Biochemist: The target is bacterial cyclic pyranopterin monophosphate synthase.

Target sequence: MKKLTHIDARGAARMVDVSSKPVQHREAVARGEIRLQKATLALVRSQKVAKGNVLATARLAGILAAKKTGDLIPLCHPLPLTHCQVDFDFPRTRDRIVVTATARTAAQTGVEMEALTAVSVAALTIYDMCKAVDKKMVISAIKLVSKTKQ

Starting nanobody: QVQLQESGGGLVQPGGSLRLSCAASGFTLSKYRMSWVRQAPGEGREWVSDISRSFNWPFYADSVKGRFTIARDNVKNTLYLLMDSLKSDDTAVYYCARSERGWPEDDDDYDHWGQGTQVTVSS

The two are predicted to dock like this:
């Protein structure tokens, strides 16, 4: 299908009707990055940022945002998540935090927006908590990695 | 009885390719962050690449990015390093290393090392 599905024949925005689709087990994984100075990374890893535990806070913020995706992205169907996980990696390049989110549901439509929203809000939370000590942070490379249904 | 055994090293001409293997026993590779680290004659150890636990995110040192590929086979419990476009600067002993920490900062953060395999790039 090569046409826009969120636009009706009159050019107005719409939610796609999924009422005839089967309920399936669905998973999506998304990834993003936040570039940080080496000194900022050291503070995050050692939990010495003044606003508190950066990774614990960002994990929770991402999970909460995933649950609220239908409220944030106007044409997304609200979905009951059965699982949401946010993970962090510190590569030995010492220049970034990699954020990975996994979202799962049993539903008639997929959870790719929930995974992407989780990554995005987790990264924004890292940004907010570190901005007093790092003025050059960049959030980048937010992308869907996989989606599956059964 | 954690064991890491590297193989696949050897002599190769510049521009050539090699595939290193690291067979793991006594643990499940996918539960740990696995890295390749190399040591050239008379030099300190240099981190080359690693692969994350859950998602197999590969990371590379700038010196090898675009030429080397790290991979993991969970059925064979084996880590690989595919090395293409080899240069004389790649001559080193290559070690496979395991970290319980998902975020090793330096070589002291690895709890187990293999014995190494020699790679020599020479005309």
């Amino acid at each position: 299908m090569k046409k826009l599905t969120h636009i009706d024949a009159r050019g107005a925005a719409r939610m796609v009707d999924v009422s005839s689709k089967p309920v399936q087990h669905r998973e999506a994984v998304a990834r993003g990055e936040i570039r940080l100075q080496k000194a900022t990374l050291a503070l995050v890893r050692s939990q010495k940022v003044a606003k508190g535990n950066v990774l614990a806070t960002a994990r929770l913020a991402g999970i909460l945002a995933a649950k609220k995706t239908g409220d944030l992205i106007p044409l997304c169907h609200p979905l009951p998540l059965t699982h949401c996980q946010v993970d962090f990696d510190f590569p030995r390049t010492r220049d970034r935090i990699v954020v990975t989110a996994t979202a799962r549901t049993a539903a008639q439509t997929g959870v790719e927006m929930e995974a992407l929203t989780a990554v995005s809000v987790a990264a924004l939370t890292i940004y907010d908590m570190c901005k007093a000590v790092d003025k050059k942070m960049v959030i980048s490379a937010i992308k869907l990695v996989s989606k599956t249904k059964q | 009885q954690v064991q890491l055994q590297e193989s696949g090293g050897g002599l190769v001409q510049p521009g050539g390719s090699l595939r290193l293997s690291c067979a793991a026993s006594g643990f499940t590779l996918s539960k740990y962050r696995m890295s390749w680290v190399r040591q050239a004659p008379g030099e300190g150890r240099e981190w080359v690449s690693d692969i994350s636990r859950s998602f197999n995110w590969p990371f590379y040192a700038d010196s090898v990015k675009g030429r080397f590929t790290i991979a993991r086979d969970n059925v064979k419990n084996t880590l690989y390093l595919l090395m293409d476009s080899l240069k004389s600067d790649d001559t080193a002993v290559y070690y496979c290393a395991r970290s319980e920490r998902g975020w090793p900062e330096d070589d002291d953060d690895y709890d187990h090392w293999g014995q190494g395999t020699q790679v020599t790039v020479s005309s």

All structures and binding outcomes here come from computation rather than experiment.

Numbering sequentially along each chain, what do the nanobody swaps R33V and W57E do?

Structural biologist: R33 forms a salt bridge with target D89, while W57 lies against target R31, T100 and V145, hydrogen-bonding to T100. The mutant is predicted to bind worse and has no reliable pose. Losing either the charge pair or the ring could be responsible. The starting design remains the reference.

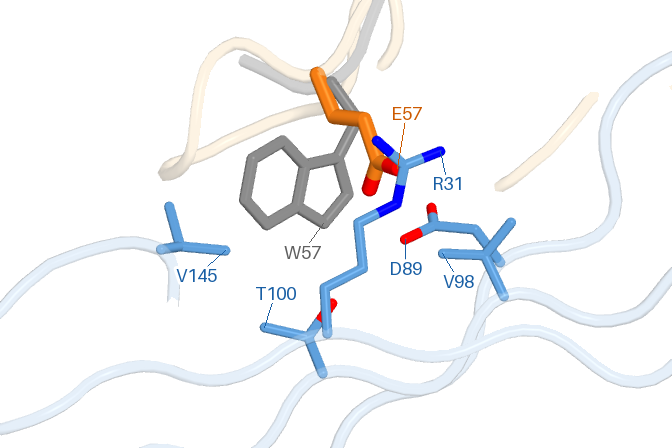
W57E overlaid on the earlier pose near target R31, T100 and V145, with the old side chain gray, the new orange and target residues blue. Each close-up shows one of several predicted models, with close polar atoms joined by dashes; a bond that most other predictions lack is treated as absent in the text.

Biochemist: What about D106R in CDR3?

Structural biologist: D106 only grazes target R92 and R94. The swap is predicted to be neutral and is not kept. Arginine still brushes R92, so the position seems too peripheral for charge to matter much.

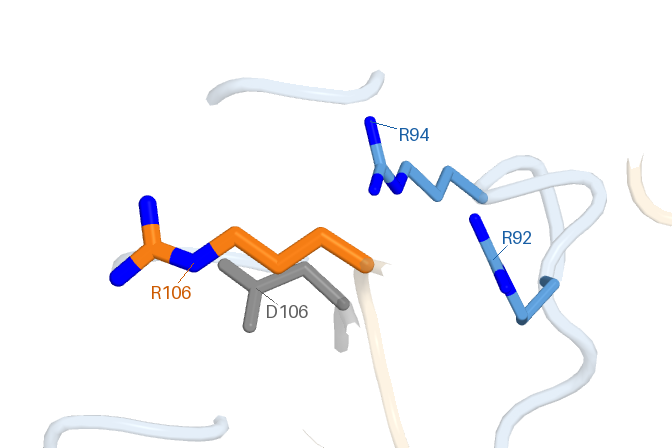
D106R beside target R92 and R94.

Biochemist: And F59I in CDR2?

Structural biologist: F59 rests on target P91 and V98. Predicted affinity is far lower, and no convincing pose emerges. Isoleucine is hydrophobic too, but probably cannot cover this patch as a flat ring does.

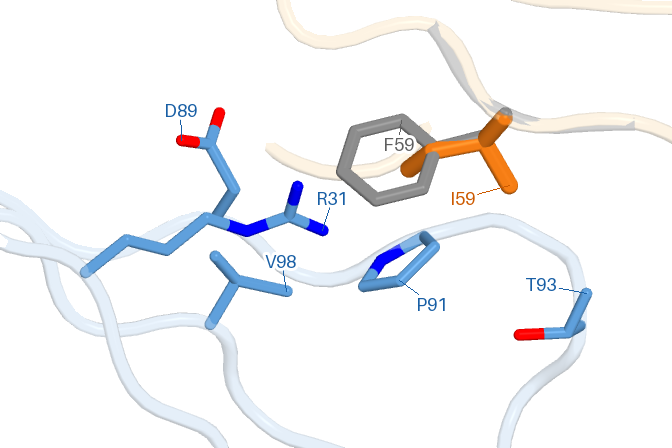
F59I overlaid on the earlier pose near target P91 and V98.

Biochemist: How does S54K with E105D fare?

Structural biologist: S54, in CDR2, has no steady partner. E105, in CDR3, leans on and salt-bridges target R45, with backbone hydrogen bonds to R92 and R94. The pair is predicted to boost binding and becomes the reference. K54 hydrogen-bonds to target Q85 and pairs with D87, while D105 keeps the polar contacts and adds a bridge to R94. Better charge matching is the likely reason, though either swap could supply it.

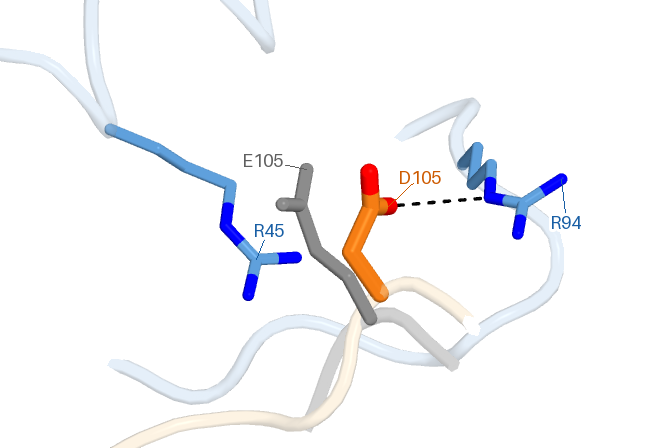
E105D with target R45 and R94.

Biochemist: What happens with W103Y and D107E, both in CDR3?

Structural biologist: W103 sits against target D89 and F90, with backbone-mediated hydrogen bonds to R45 and F88. D107 salt-bridges target R92. This mutant is predicted to bind far worse. It cannot be placed with confidence, so the smaller ring and the longer acid both remain suspects.

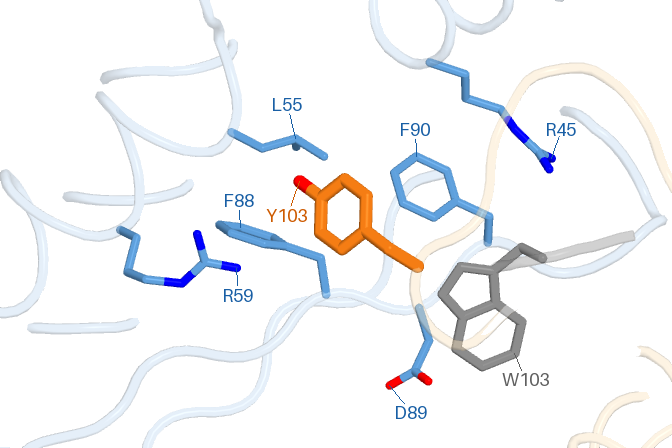
W103Y overlaid on the earlier pose near target R45, F88, D89 and F90.

Biochemist: And F55H with W57I in CDR2?

Structural biologist: F55 contacts target D87 and T100, and W57 covers target R31, T100 and V145. Together the swaps are predicted to diminish binding. H55 hydrogen-bonds to D87 and still meets T100, but I57 reaches only R31, and binder D105 loses its bridge to target R94. Thinner coverage of the target's strands may be the cost.

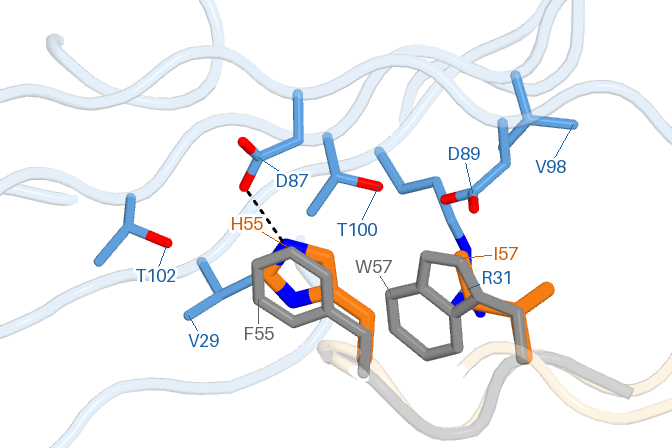
W57I and F55H near target R31, D87 and T100.

Biochemist: What do P104Y and D107Y do in CDR3?

Structural biologist: P104 skims target R45 and R92, and D107 pairs with R92. Predicted affinity is lower. The pose shifts, with Y104 against target L55 and F90, and Y107 lying along and hydrogen-bonding to target R45, R92 and R94. Binder D50 and S99 also engage R92, but binder R33 comes near that like charge, and W103 loses its hydrogen bonds and its contact with target D89. Those costs apparently outweigh the gains.

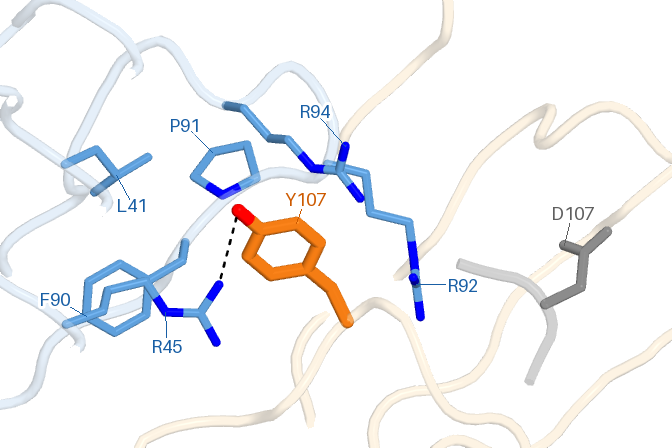
D107Y near target R45, R92 and R94, with the old binder overlaid on the new pose.

Biochemist: What about F55N alone?

Structural biologist: F55 lies over target D87 and T100. The swap is predicted to be strongly deleterious, leaving no dependable pose. A small polar amide probably cannot replace the ring's packing surface.

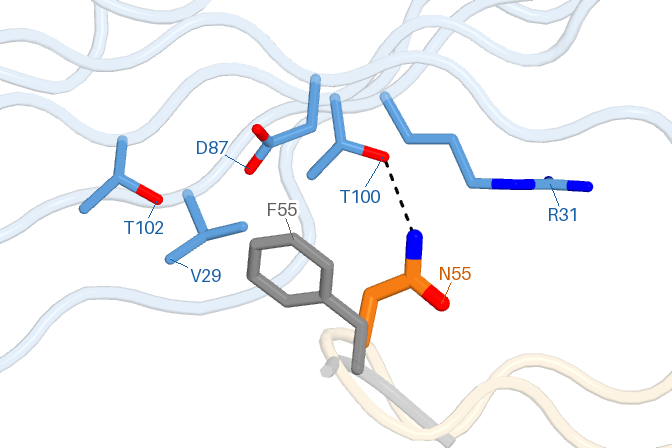
F55N near target V29, D87 and T100.

Biochemist: And W103F with Y110W in CDR3?

Structural biologist: W103 touches target R45 and F88 through F90, while Y110 hydrogen-bonds to target R92. Predicted affinity is about unchanged, so the reference stays. F103 has no steady contact, and binder W110 and D50 rest against R92. Binder R33 trades target D89 for the F90 backbone, and D105 loses bonds to target R92 and R94. The contacts don't readily explain why these losses cost so little.

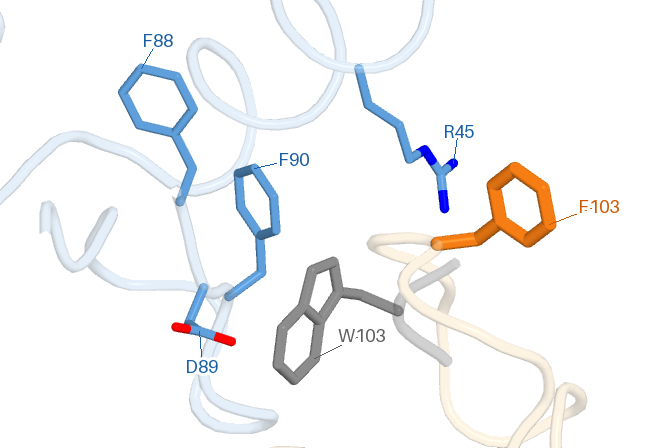
W103F with target R45, F88, D89 and F90.

Biochemist: What does D107A do?

Structural biologist: D107 supplies a salt bridge to target R92. The mutant is predicted to bind worse. Alanine makes no lasting contact, and although binder D109 takes up R92, binder R33 loses its salt bridge and W103 its hydrogen bonds. The aspartate may help position the whole loop.

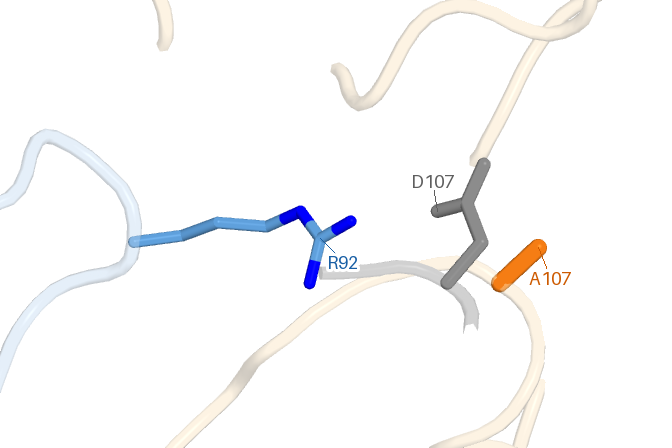
D107A beside target R92.

Biochemist: What about the reversal, D105E?

Structural biologist: D105 bridges target R45 and R94, with backbone hydrogen bonds to R92 and R94. The swap is predicted to be neutral, and D105 stays. Glutamate keeps the R45 bridge and the backbone bond to R94. Either acid seems adequate, which suggests that S54K drives the earlier gain.

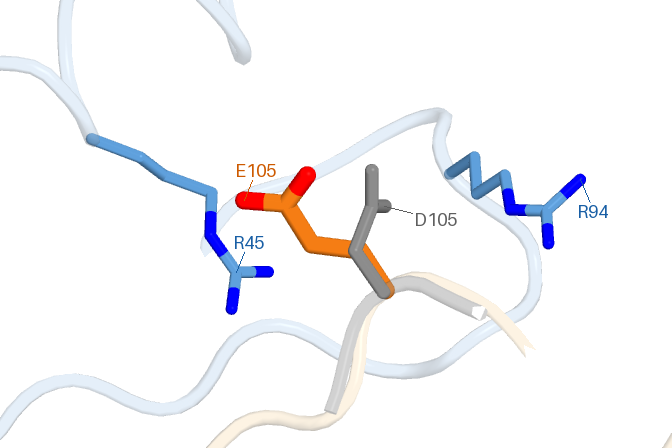
D105E with target R45 and R94.

Biochemist: And W57I by itself?

Structural biologist: W57 spans target R31, T100 and V145 and hydrogen-bonds to T100. Predicted affinity is much lower, with no trustworthy pose. Isoleucine lacks the indole's breadth and its hydrogen-bond donor, which may both matter. Why the loss is milder alongside F55H is unclear.

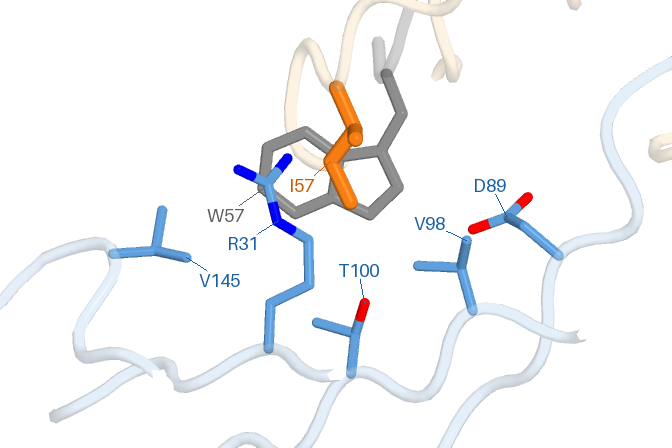
W57I near target R31, T100 and V145.

Biochemist: How does F55M fare?

Structural biologist: It replaces the ring resting on target D87 and T100, and is predicted to diminish binding sharply. The pose is uncertain. Taken with the asparagine result, this suggests the site needs an aromatic shape beyond mere hydrophobicity.

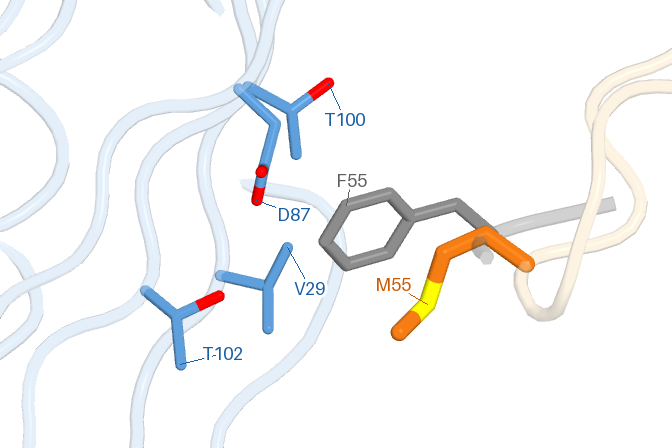
F55M overlaid on the earlier pose near target V29, D87 and T100.

Biochemist: What about G102S in CDR3?

Structural biologist: G102 has no stable contact with the target. The swap is predicted to be beneficial and joins the reference. Serine only brushes target D89, and binder D105 loses its bridge to target R45, so the contacts don't explain the gain. Replacing a flexible glycine might steady the loop.

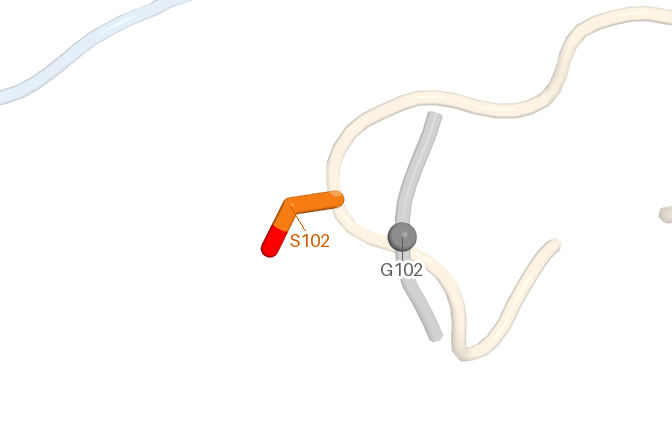
G102S, with no target residue close enough to be drawn.

Biochemist: And R53A with D106N?

Structural biologist: R53, in CDR2, has no consistent partner, and D106 lightly touches target R92 and R94. The mutant is predicted to bind better and becomes the reference. A53 makes no steady contact either, and N106 just grazes R92. The contacts offer no explanation, and neither swap can be credited alone.

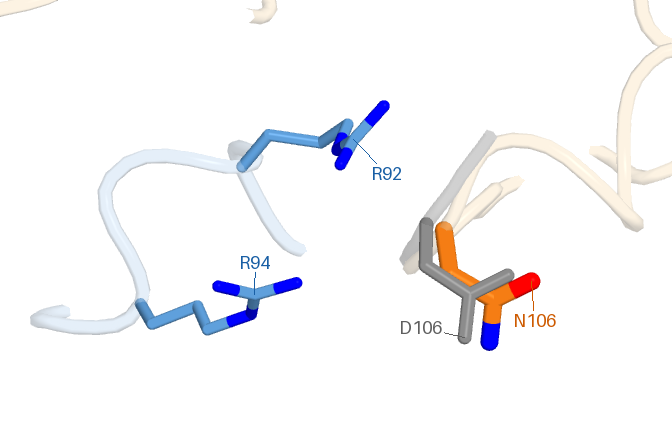
D106N beside target R92 and R94.

Biochemist: What do K54R and W103Y do?

Structural biologist: K54 engages target Q85 and D87. W103 now nestles against target L55, F88, D89 and F90, hydrogen-bonding to R45 and F88. Predicted affinity is far lower. R54 keeps D87 but loses Q85, while Y103 keeps everything except L55. Either loss could matter. Both mutants containing W103Y fare badly, but neither isolates it.

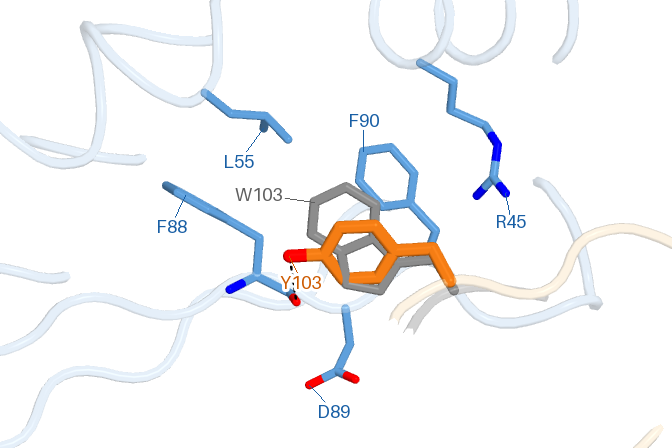
W103Y with target R45, L55, F88, D89 and F90.

Biochemist: Which design is best overall?

Structural biologist: The one carrying R53A, S54K, G102S, E105D and D106N. It is predicted to bind far better than the start, with moderate confidence in the modelled interface.

Its sequence is: QVQLQESGGGLVQPGGSLRLSCAASGFTLSKYRMSWVRQAPGEGREWVSDISAKFNWPFYADSVKGRFTIARDNVKNTLYLLMDSLKSDDTAVYYCARSERSWPDNDDDYDHWGQGTQVTVSS

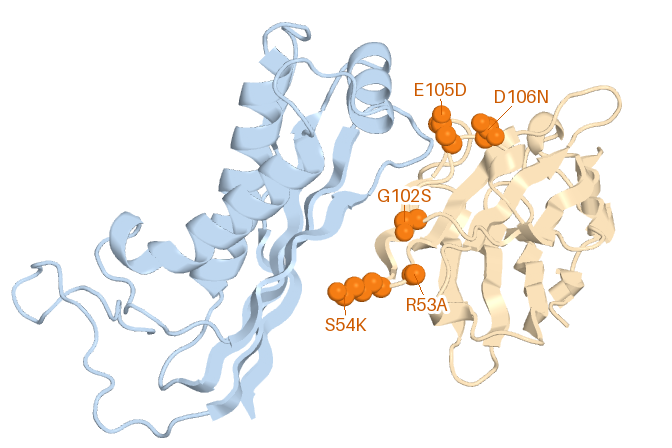
The final complex, with the target pale blue, the binder pale orange and side chains that differ from the start as orange spheres.

Biochemist: So what does this target want from a binder?

Structural biologist: The predictions favor aromatic CDR2 side chains over the target's strands and adjoining loop: F55 on target V29, D87 and T100, W57 on R31 and V145, and F59 on P91 and V98. Beside them, lysine at binder position 54 suits target Q85 and D87. Binder R33 pairs with target D89, and framework W47, never varied, rests on target R92 and T93.

In CDR3, they favor acids facing the target's arginines: aspartate or glutamate at 105 for R45 and R94, and aspartate at 107 for R92, which binder Y110 also engages. Serine is preferred to glycine at 102. Tryptophan is the safest choice at 103, although phenylalanine is tolerated alongside Y110W.

They argue against aliphatic or small polar replacements for the CDR2 rings and against removing the acid at 107, and they suggest caution with tyrosine at 103.